The target was Immunity protein 50 of a polymorphic toxin system from Burkholderiaceae.

Target sequence: MSERAVPWEPLATVNYPCPRLEFQFSDDDDLRVVMHFSELNTGDKPQKQDLELRFSGVIGLRWVPEFQGSIVQPPVPSRPKCQEGAWARWVLPVVVVENSTWLSQYMDLPGTENRQHFSIVCMEDLLDVIAVADVRVVWIARD

Starting minibinder sequence: MKDDVKFILDDNTLEIIFSKDASVSMTFERDGDIITIKVKDKDGDEIEVKVDLKKKEITIKEL

The predicted pose of the binder on its target:
């Protein structure tokens, strides 16, 4: 019954932190989140793609817009970490929270059974979202 | 608009709660300690929500 942060399968192979988030709601109720991985300074192997996520059916959003003092301390215990050497102390940028107490507050409402609690961490922001599990994932090429 | 979205500030965490049938667009702008959120619903109603992270205050202005 305890909350567990588990890797989110579409990003299970991402082993580096996200420097910056950008997000907005569109007229069609989708939450568009851009994860600016290309801004990460990796020396001789720069990340050349950013990630766009589109969440639908959003019923809750929690945003911590300034987080610098606790960036490696997840709001959910036992958050999985990146496995690459220089980044080994950083948490994975996107997880699903199993047994979410926040999501459980919505469980008695009709039409909420297909939602998940996503938790997104970047170097400066925390963004947690309750939304439909079917998330659109698009990698954006940057020069 | 009042029934579509609710804003709660708890310390440094901004929580936004949507009704199931909410149909709104939002843009977020930050200038230092002030976050400005423009919210528009399908009926064309607009509100401006200002969040002061230093004072821990939310103000809402109907447009």
């Amino acid at each position: 019954m305890s909350e567990r942060a588990v890797p989110w399968e579409p990003l299970a192979t991402v082993n580096y932190p996200c420097p910056r988030l950008e997000f907005q709601f569109s007229d069609d109720d989708d939450l568009r989140v851009v994860m600016h991985f290309s801004e990460l300074n990796t020396g001789d192997k720069p990340q050349k793609q950013d990630l766009e996520l589109r969440f639908s059916g959003v019923i809750g959003l929690r945003w911590v817009p300034e987080f610098q003092g606790s960036i490696v301390q997840p709001p959910v215990p036992s958050r999985p970490k990146c496995q690459e050497g220089a980044w080994a102390r950083w948490v994975l940028p996107v997880v699903v929270v199993e047994n979410s107490t926040w999501l459980s507050q919505y469980m008695d409402l009709p039409g909420t059974e297909n939602r998940q609690h996503f938790s997104i961490v970047c170097m400066e922001d925390l963004l947690d979202v309750i939304a439909v599990a079917d998330v659109r994932v698009v990698w954006i090429a940057r020069d | 608009m009042k029934d579509d979205v609710k804003f709660i500030l708890d310390d440094n965490t901004l929580e936004i709660i949507f009704s199931k049938d909410a149909s709104v667009s939002m843009t977020f702008e930050r200038d230092g300690d002030i976050i400005t959120i423009k919210v528009k619903d399908k009926d064309g109603d607009e509100i401006e929500v200002k969040v002061d992270l230093k004072k821990k205050e939310i103000t809402i202005k109907e447009l």

All structures and outcomes described here were predicted computationally, and none was verified in the laboratory.

## Candidate 1

Leu14Tyr + Glu15Ile was predicted to weaken binding greatly relative to the starting design, the first parent sequence. On the binder's second strand, Leu14 had paired its backbone with target Trp63, while Glu15 had formed a salt bridge with target Arg62 and a hydrogen bond to target Trp102. Isoleucine can supply neither polar interaction, a plausible cost, but the candidate had no reliable binding geometry to inspect.

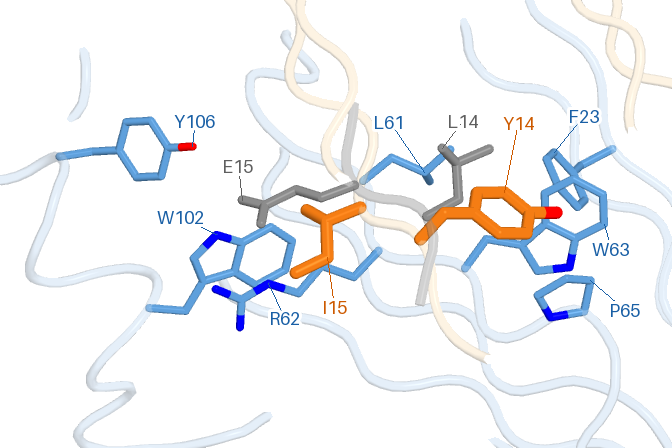
Leu14Tyr + Glu15Ile laid onto the parent's pose near target Arg62, Trp63 and Trp102, with old side chains gray, new ones orange and target residues blue. Throughout, dashed lines are the polar contacts of just the one model drawn; the text counts only contacts that most of the models share.

## Candidate 2

Leu14Ile + Ile16Val + Phe28Leu came out far behind in the prediction. Binder Leu14 and Ile16 had lain against target Trp63 and Leu61 respectively, and Phe28, on the third strand, against target Phe23, Gln24, Phe25 and Trp63. The new binder could not be placed with confidence, suggesting that hydrophobic character alone was insufficient and that size and shape mattered.

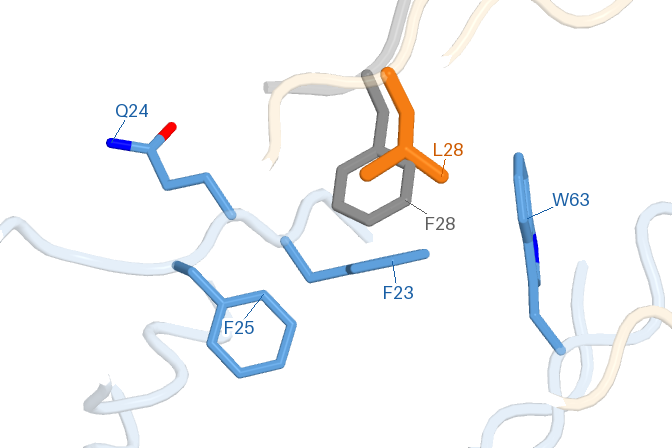
Phe28Leu among target Phe23, Gln24, Phe25 and Trp63.

## Candidate 3

With Glu15Gln + Ile35Met, predicted affinity decreased sharply. Binder Gln15 kept the hydrogen bond to target Trp102 but, being neutral, lost the salt bridge to target Arg62. On the binder's fourth strand, Met35 still touched target Trp63 but no longer Pro65, and binder Phe28 lost contact with Trp63. Either the missing charge or the rearranged packing could have been responsible.

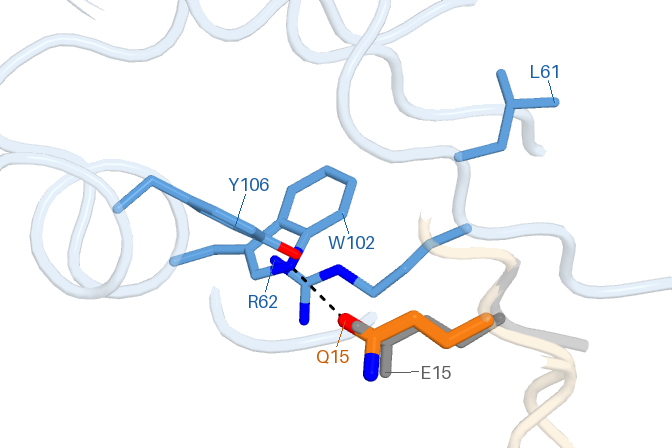
Glu15Gln beside target Arg62 and Trp102.

## Candidate 4

Phe28Gln + Leu53Tyr was predicted to weaken binding substantially. Binder Gln28 touched target Glu22 and Phe23, hydrogen bonding to the latter's backbone, but gave up Gln24, Phe25 and Trp63. In a binder loop, Tyr53 reached beyond target Pro65 to Glu66 and Phe67. These additions apparently could not compensate for removing a ring from an aromatic patch.

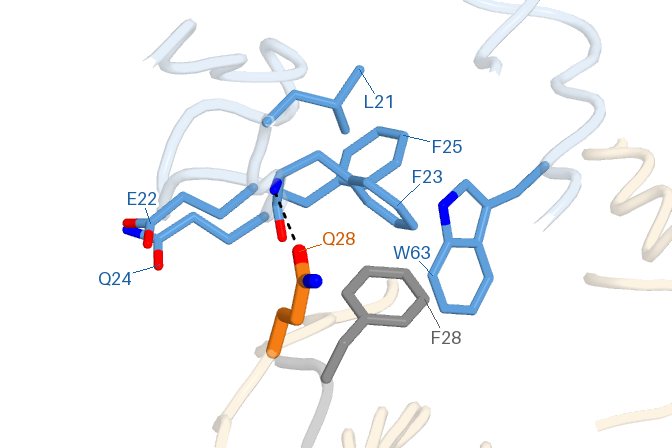
Phe28Gln with target Glu22, Phe23, Phe25 and Trp63.

## Candidate 5

Ala22Glu + Phe28Met fell far behind the parent sequence in the prediction, and no dependable complex emerged. Binder Ala22, in a loop, had only grazed target Asp29, so glutamate there may have introduced repulsion. Methionine at binder position 28 was still hydrophobic but lacked the flat, rigid face that phenylalanine had offered its aromatic neighbours.

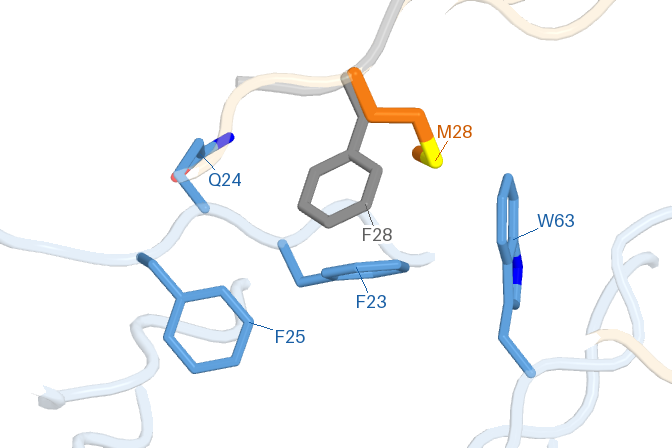
Phe28Met near target Phe23, Phe25 and Trp63.

## Candidate 6

For Phe18Ala + Ser23Val + Phe28Val, predicted affinity decreased steeply, and the binding mode was uncertain. Binder Phe18, on the second strand, had rested on target Phe25, Val58 and Ile59, whereas binder loop residue Ser23 had scarcely met the target. Shrinking both phenylalanines probably left much of the hydrophobic surface around target Phe25 uncovered.

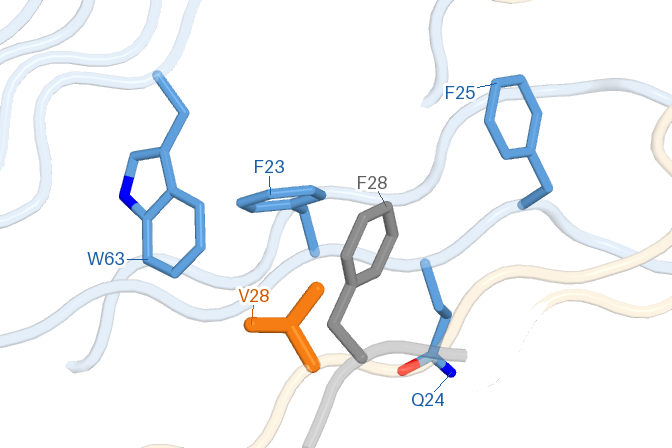
Phe28Val with target Phe23, Gln24, Phe25 and Trp63.

## Candidate 7

Phe18Lys + Ser23Lys was predicted to strengthen binding and became the parent sequence. Binder Lys18 retained the contact with target Phe25 and the backbone hydrogen bond to Ile59, while trading side-chain packing against Val58 and Ile59 for a salt bridge with target Asp29. Binder Lys23 also leaned on Asp29, although binder Val24 lost its backbone hydrogen bond there. Lysine's hydrocarbon stem and charged tip plausibly suited this boundary between hydrophobic and acidic surface, but neither mutation was tested alone.

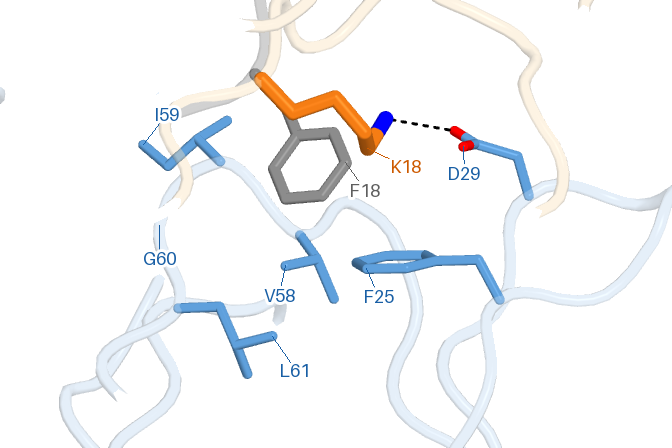
Phe18Lys beside target Phe25, Asp29, Val58 and Ile59.

## Candidate 8

Leu14Ala + Lys18Glu + Ser25Asn brought a large decrease in predicted affinity, with no trustworthy placement of the binder. Reversing the charge at binder position 18 would have turned attraction to target Asp29 into repulsion. The other mutations were harder to judge, since binder Leu14 had bonded to target Trp63 through its backbone and binder Ser25 had made only faint contact.

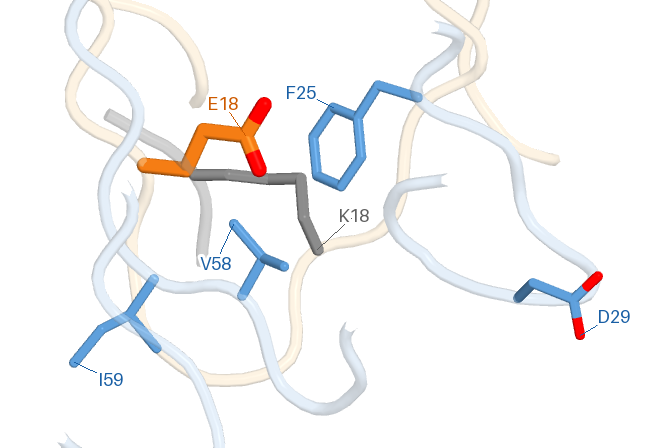
Lys18Glu near target Phe25 and Asp29.

## Candidate 9

Ser25Lys + Leu53Val came out far behind in the prediction. On the binder's third strand, Lys25 merely brushed target Phe25 and Asp27 and formed no salt bridge. The shorter Val53 lost the binder loop's contact with target Pro65. These modest changes did not readily explain so large a loss.

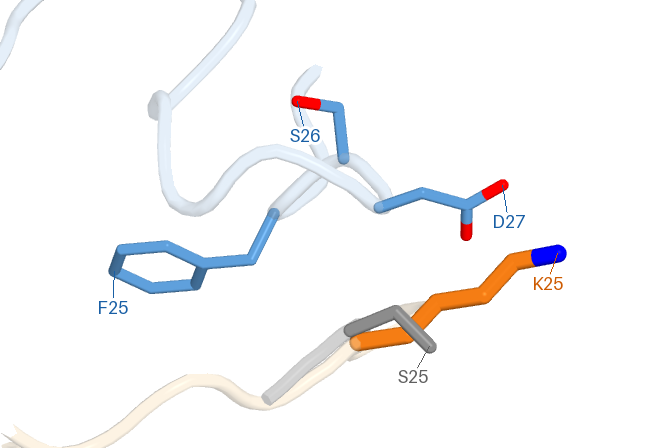
Ser25Lys alongside target Phe25, Ser26 and Asp27.

## Candidate 10

With Ile17Val + Lys20Tyr + Arg30Met, predicted affinity increased, and all three mutations entered the parent sequence. Binder Val17 stayed in light contact with target Ile59 and Tyr106, and Tyr20, in a binder loop, sat against target Gly111 as lysine had. Binder Met30 still lay on target Pro65 and Glu66 but lacked arginine's hydrogen bond and salt bridge to them, while binder Ile35 and Leu53 drew back from Pro65. The contacts therefore left the gain unexplained, although the Glu66 salt bridge was evidently dispensable here.

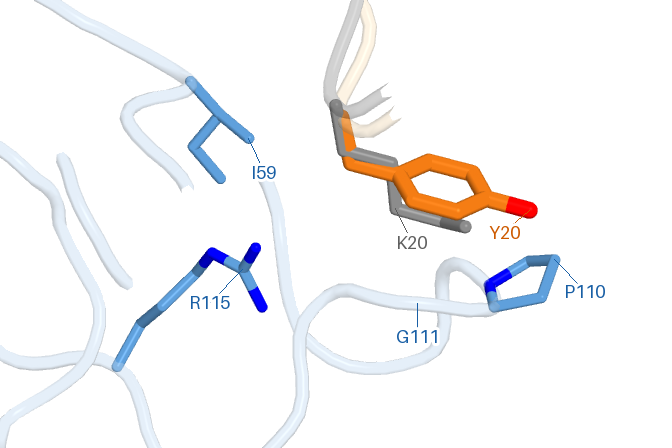
Lys20Tyr near target Ile59, Pro110, Gly111 and Arg115.

## Candidate 11

Val17Ile + Met26Leu + Asp33Gln was predicted to weaken binding greatly and gave no convincing complex. Binder Met26, on the third strand, had met target Phe25 through both backbone pairing and side-chain packing, and branched leucine may have fitted there less well. Binder position 17 had been marginal and Asp33 had lacked a steady partner, but neither could be excluded as a cause.

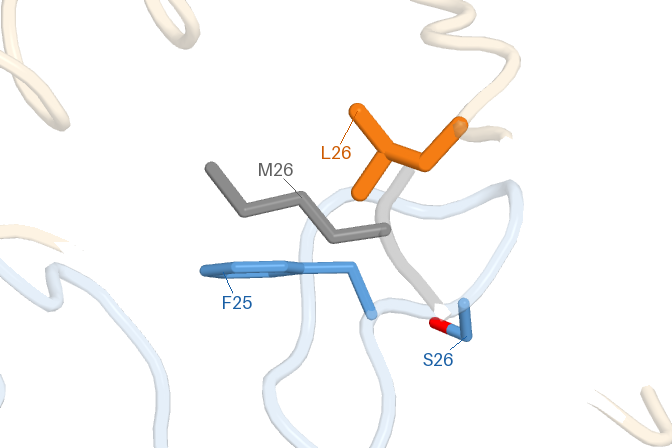
Met26Leu beside target Phe25 and Ser26.

## Candidate 12

Val24Met + Met26Leu + Phe28Leu trailed the parent sequence by a wide margin in the prediction. Binder Met24 remained peripheral, but the hold on target Phe25 loosened: binder Leu26 lost the backbone hydrogen bond to it, and binder Leu28 and Lys18 no longer pressed against it. New packing on target Trp102 and Tyr106 was apparently too little to compensate.

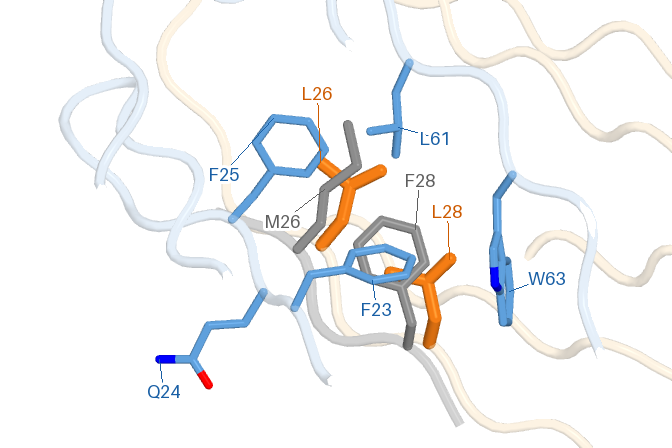
Met26Leu + Phe28Leu among target Phe23, Phe25, Leu61 and Trp63.

## Candidate 13

For Val17Ile + Val24Met, predicted affinity decreased sharply, and the binder's position was unresolved. Both binder valines had only skimmed the target, Val17 near Ile59 and Tyr106, and Val24 near Phe25, Ser26 and Asp29. Crowding was conceivable, but the starting design had accommodated Ile17, so the contacts offered no clear explanation.

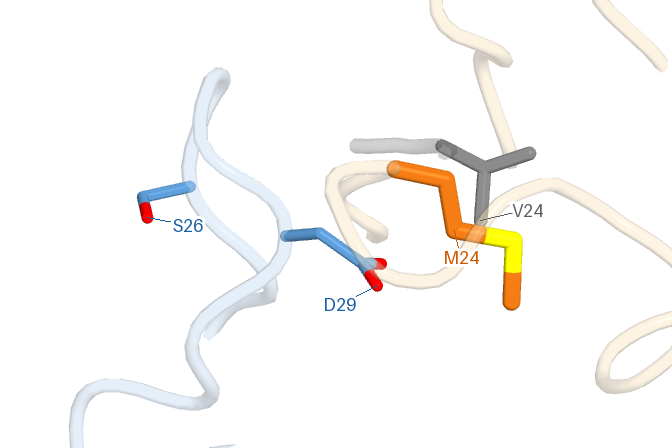
Val24Met laid onto the parent's pose near target Ser26 and Asp29.

## Candidate 14

Ser25Lys + Phe28Leu was predicted to weaken binding considerably. This time binder Lys25 did form a salt bridge with target Asp27, and the binder gained packing on target Trp102 and Tyr106. Binder Leu28, however, reached only target Phe23 and Trp63, abandoning Gln24 and Phe25. The broad coverage of phenylalanine seemed to be worth more than those additions.

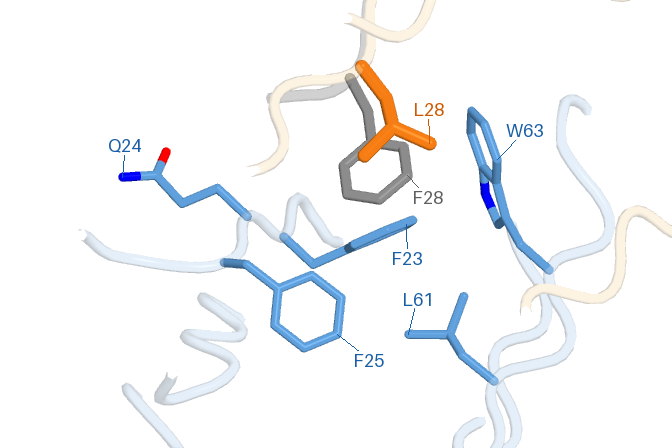
Phe28Leu with target Phe23, Gln24, Phe25, Leu61 and Trp63.

## Candidate 15

Tyr20Met + Ile35Ala + Leu53Val finished far behind in the prediction, without a well-defined binding mode. Binder Tyr20 had contacted target Gly111, Ile35 had rested on target Trp63, and Leu53 had hardly reached target Pro65. Cutting Ile35 back to alanine may have opened a gap beside the tryptophan, although its effect was not isolated.

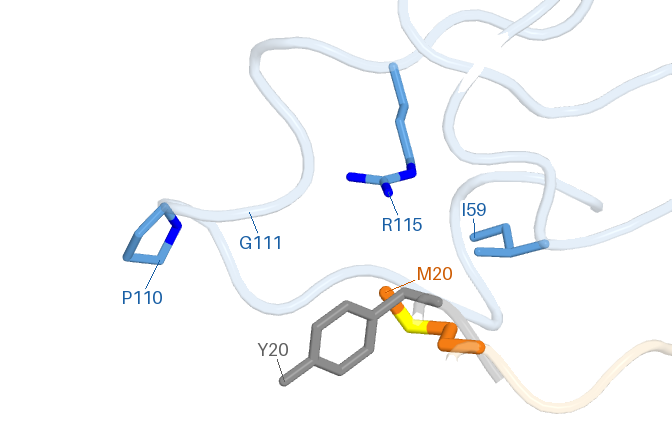
Tyr20Met near target Pro110, Gly111 and Arg115.

## Candidate 16

With Leu14Ala + Tyr20Pro + Ser25Ala, predicted affinity decreased greatly, and the complex could not be modelled reliably. Proline restricts the backbone and may have distorted the binder loop facing target Gly111. Alanine, a relatively poor strand former, may also have unsettled the pairing between binder position 14 and target Trp63.

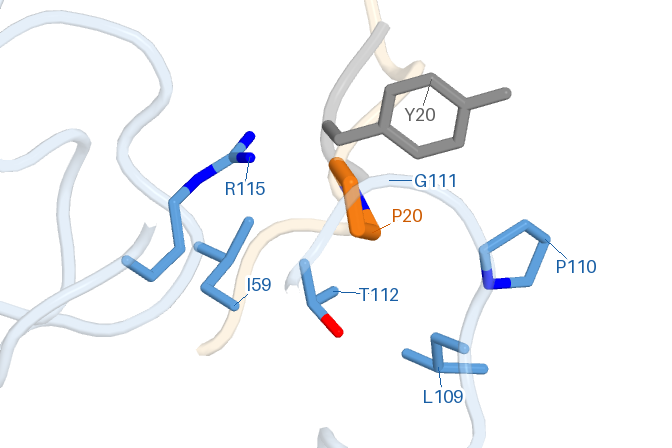
Tyr20Pro beside target Pro110, Gly111 and Thr112.

## Candidate 17

Val24Met + Met26Leu was predicted to weaken binding substantially. Binder Met24 made only glancing contact with target Phe25 and Ser26. Binder Leu26 still touched Phe25 but lost the backbone hydrogen bond, and the unchanged binder Phe28 also came away from Phe25. As in candidate 12, this suggested that side-chain changes could disturb the pairing of the strand itself.

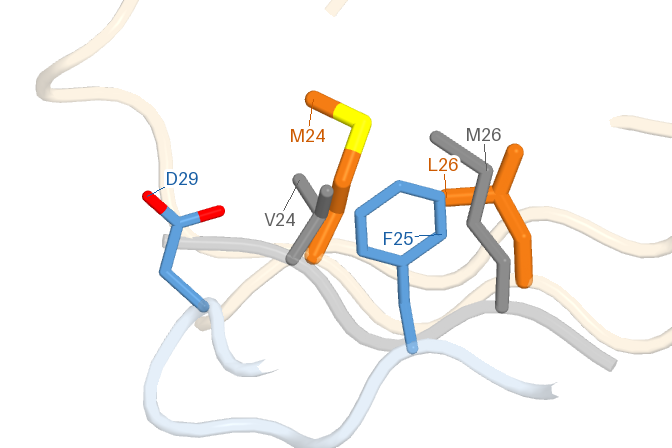
Val24Met + Met26Leu with target Phe25 and Asp29.

## Candidate 18

Thr13Glu + Tyr20Val + Val24Met came out ahead in the prediction and was kept. On the binder's second strand, Glu13 preserved the packing on target Arg62 and Val64 and added a salt bridge to Arg62, a plausible source of the gain. Binder Val20 only brushed the target around Gly111, Met24 regained the backbone hydrogen bond to target Asp29, and Val17 settled against target Tyr106. No mutation could be credited alone, but Met24 was tolerated here, hinting that its earlier losses depended on the accompanying sequence.

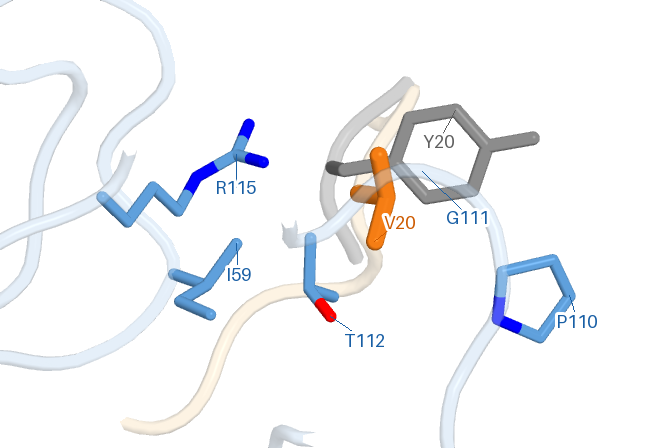
Tyr20Val near target Ile59, Pro110, Gly111, Thr112 and Arg115.

## The resulting design

Candidate 18 was the best overall and came out far ahead of the starting design in the prediction, with a confidently modelled interface. It carried Thr13Glu + Ile17Val + Phe18Lys + Lys20Val + Ser23Lys + Val24Met + Arg30Met.

Final sequence: MKDDVKFILDDNELEIVKSVDAKMSMTFEMDGDIITIKVKDKDGDEIEVKVDLKKKEITIKEL

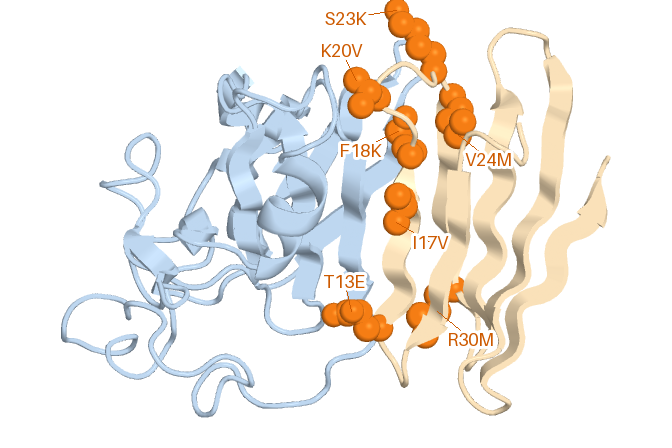
The whole final complex, with the target pale blue, the binder pale orange and side chains that differ from the start as orange spheres.

## What the predictions favored

The predictions favored backbone pairing along two binder strands: positions 14, 16 and 18 with target Trp63, Leu61 and Ile59, and position 26 with target Phe25. Hydrophobic packing came from binder Ile16, Met26, Phe28, Met30 and Ile35, with the ring of Phe28 spanning the target's aromatic patch. Around this core, complementary charges were preferred: glutamates at binder positions 13 and 15 for target Arg62, and lysines at 18 and 23 near target Asp29. Binder position 20 appeared more permissive, holding lysine, tyrosine and valine in successive leading designs.

Because mutations always came in groups, the cautions remained inferences. Every candidate that replaced binder Leu14, Glu15, Met26, Phe28, Ile35 or Leu53 fell far behind. The predictions thus favored keeping those residues, avoiding negative charge near target Asp29, and above all avoiding smaller, nonaromatic side chains at binder position 28.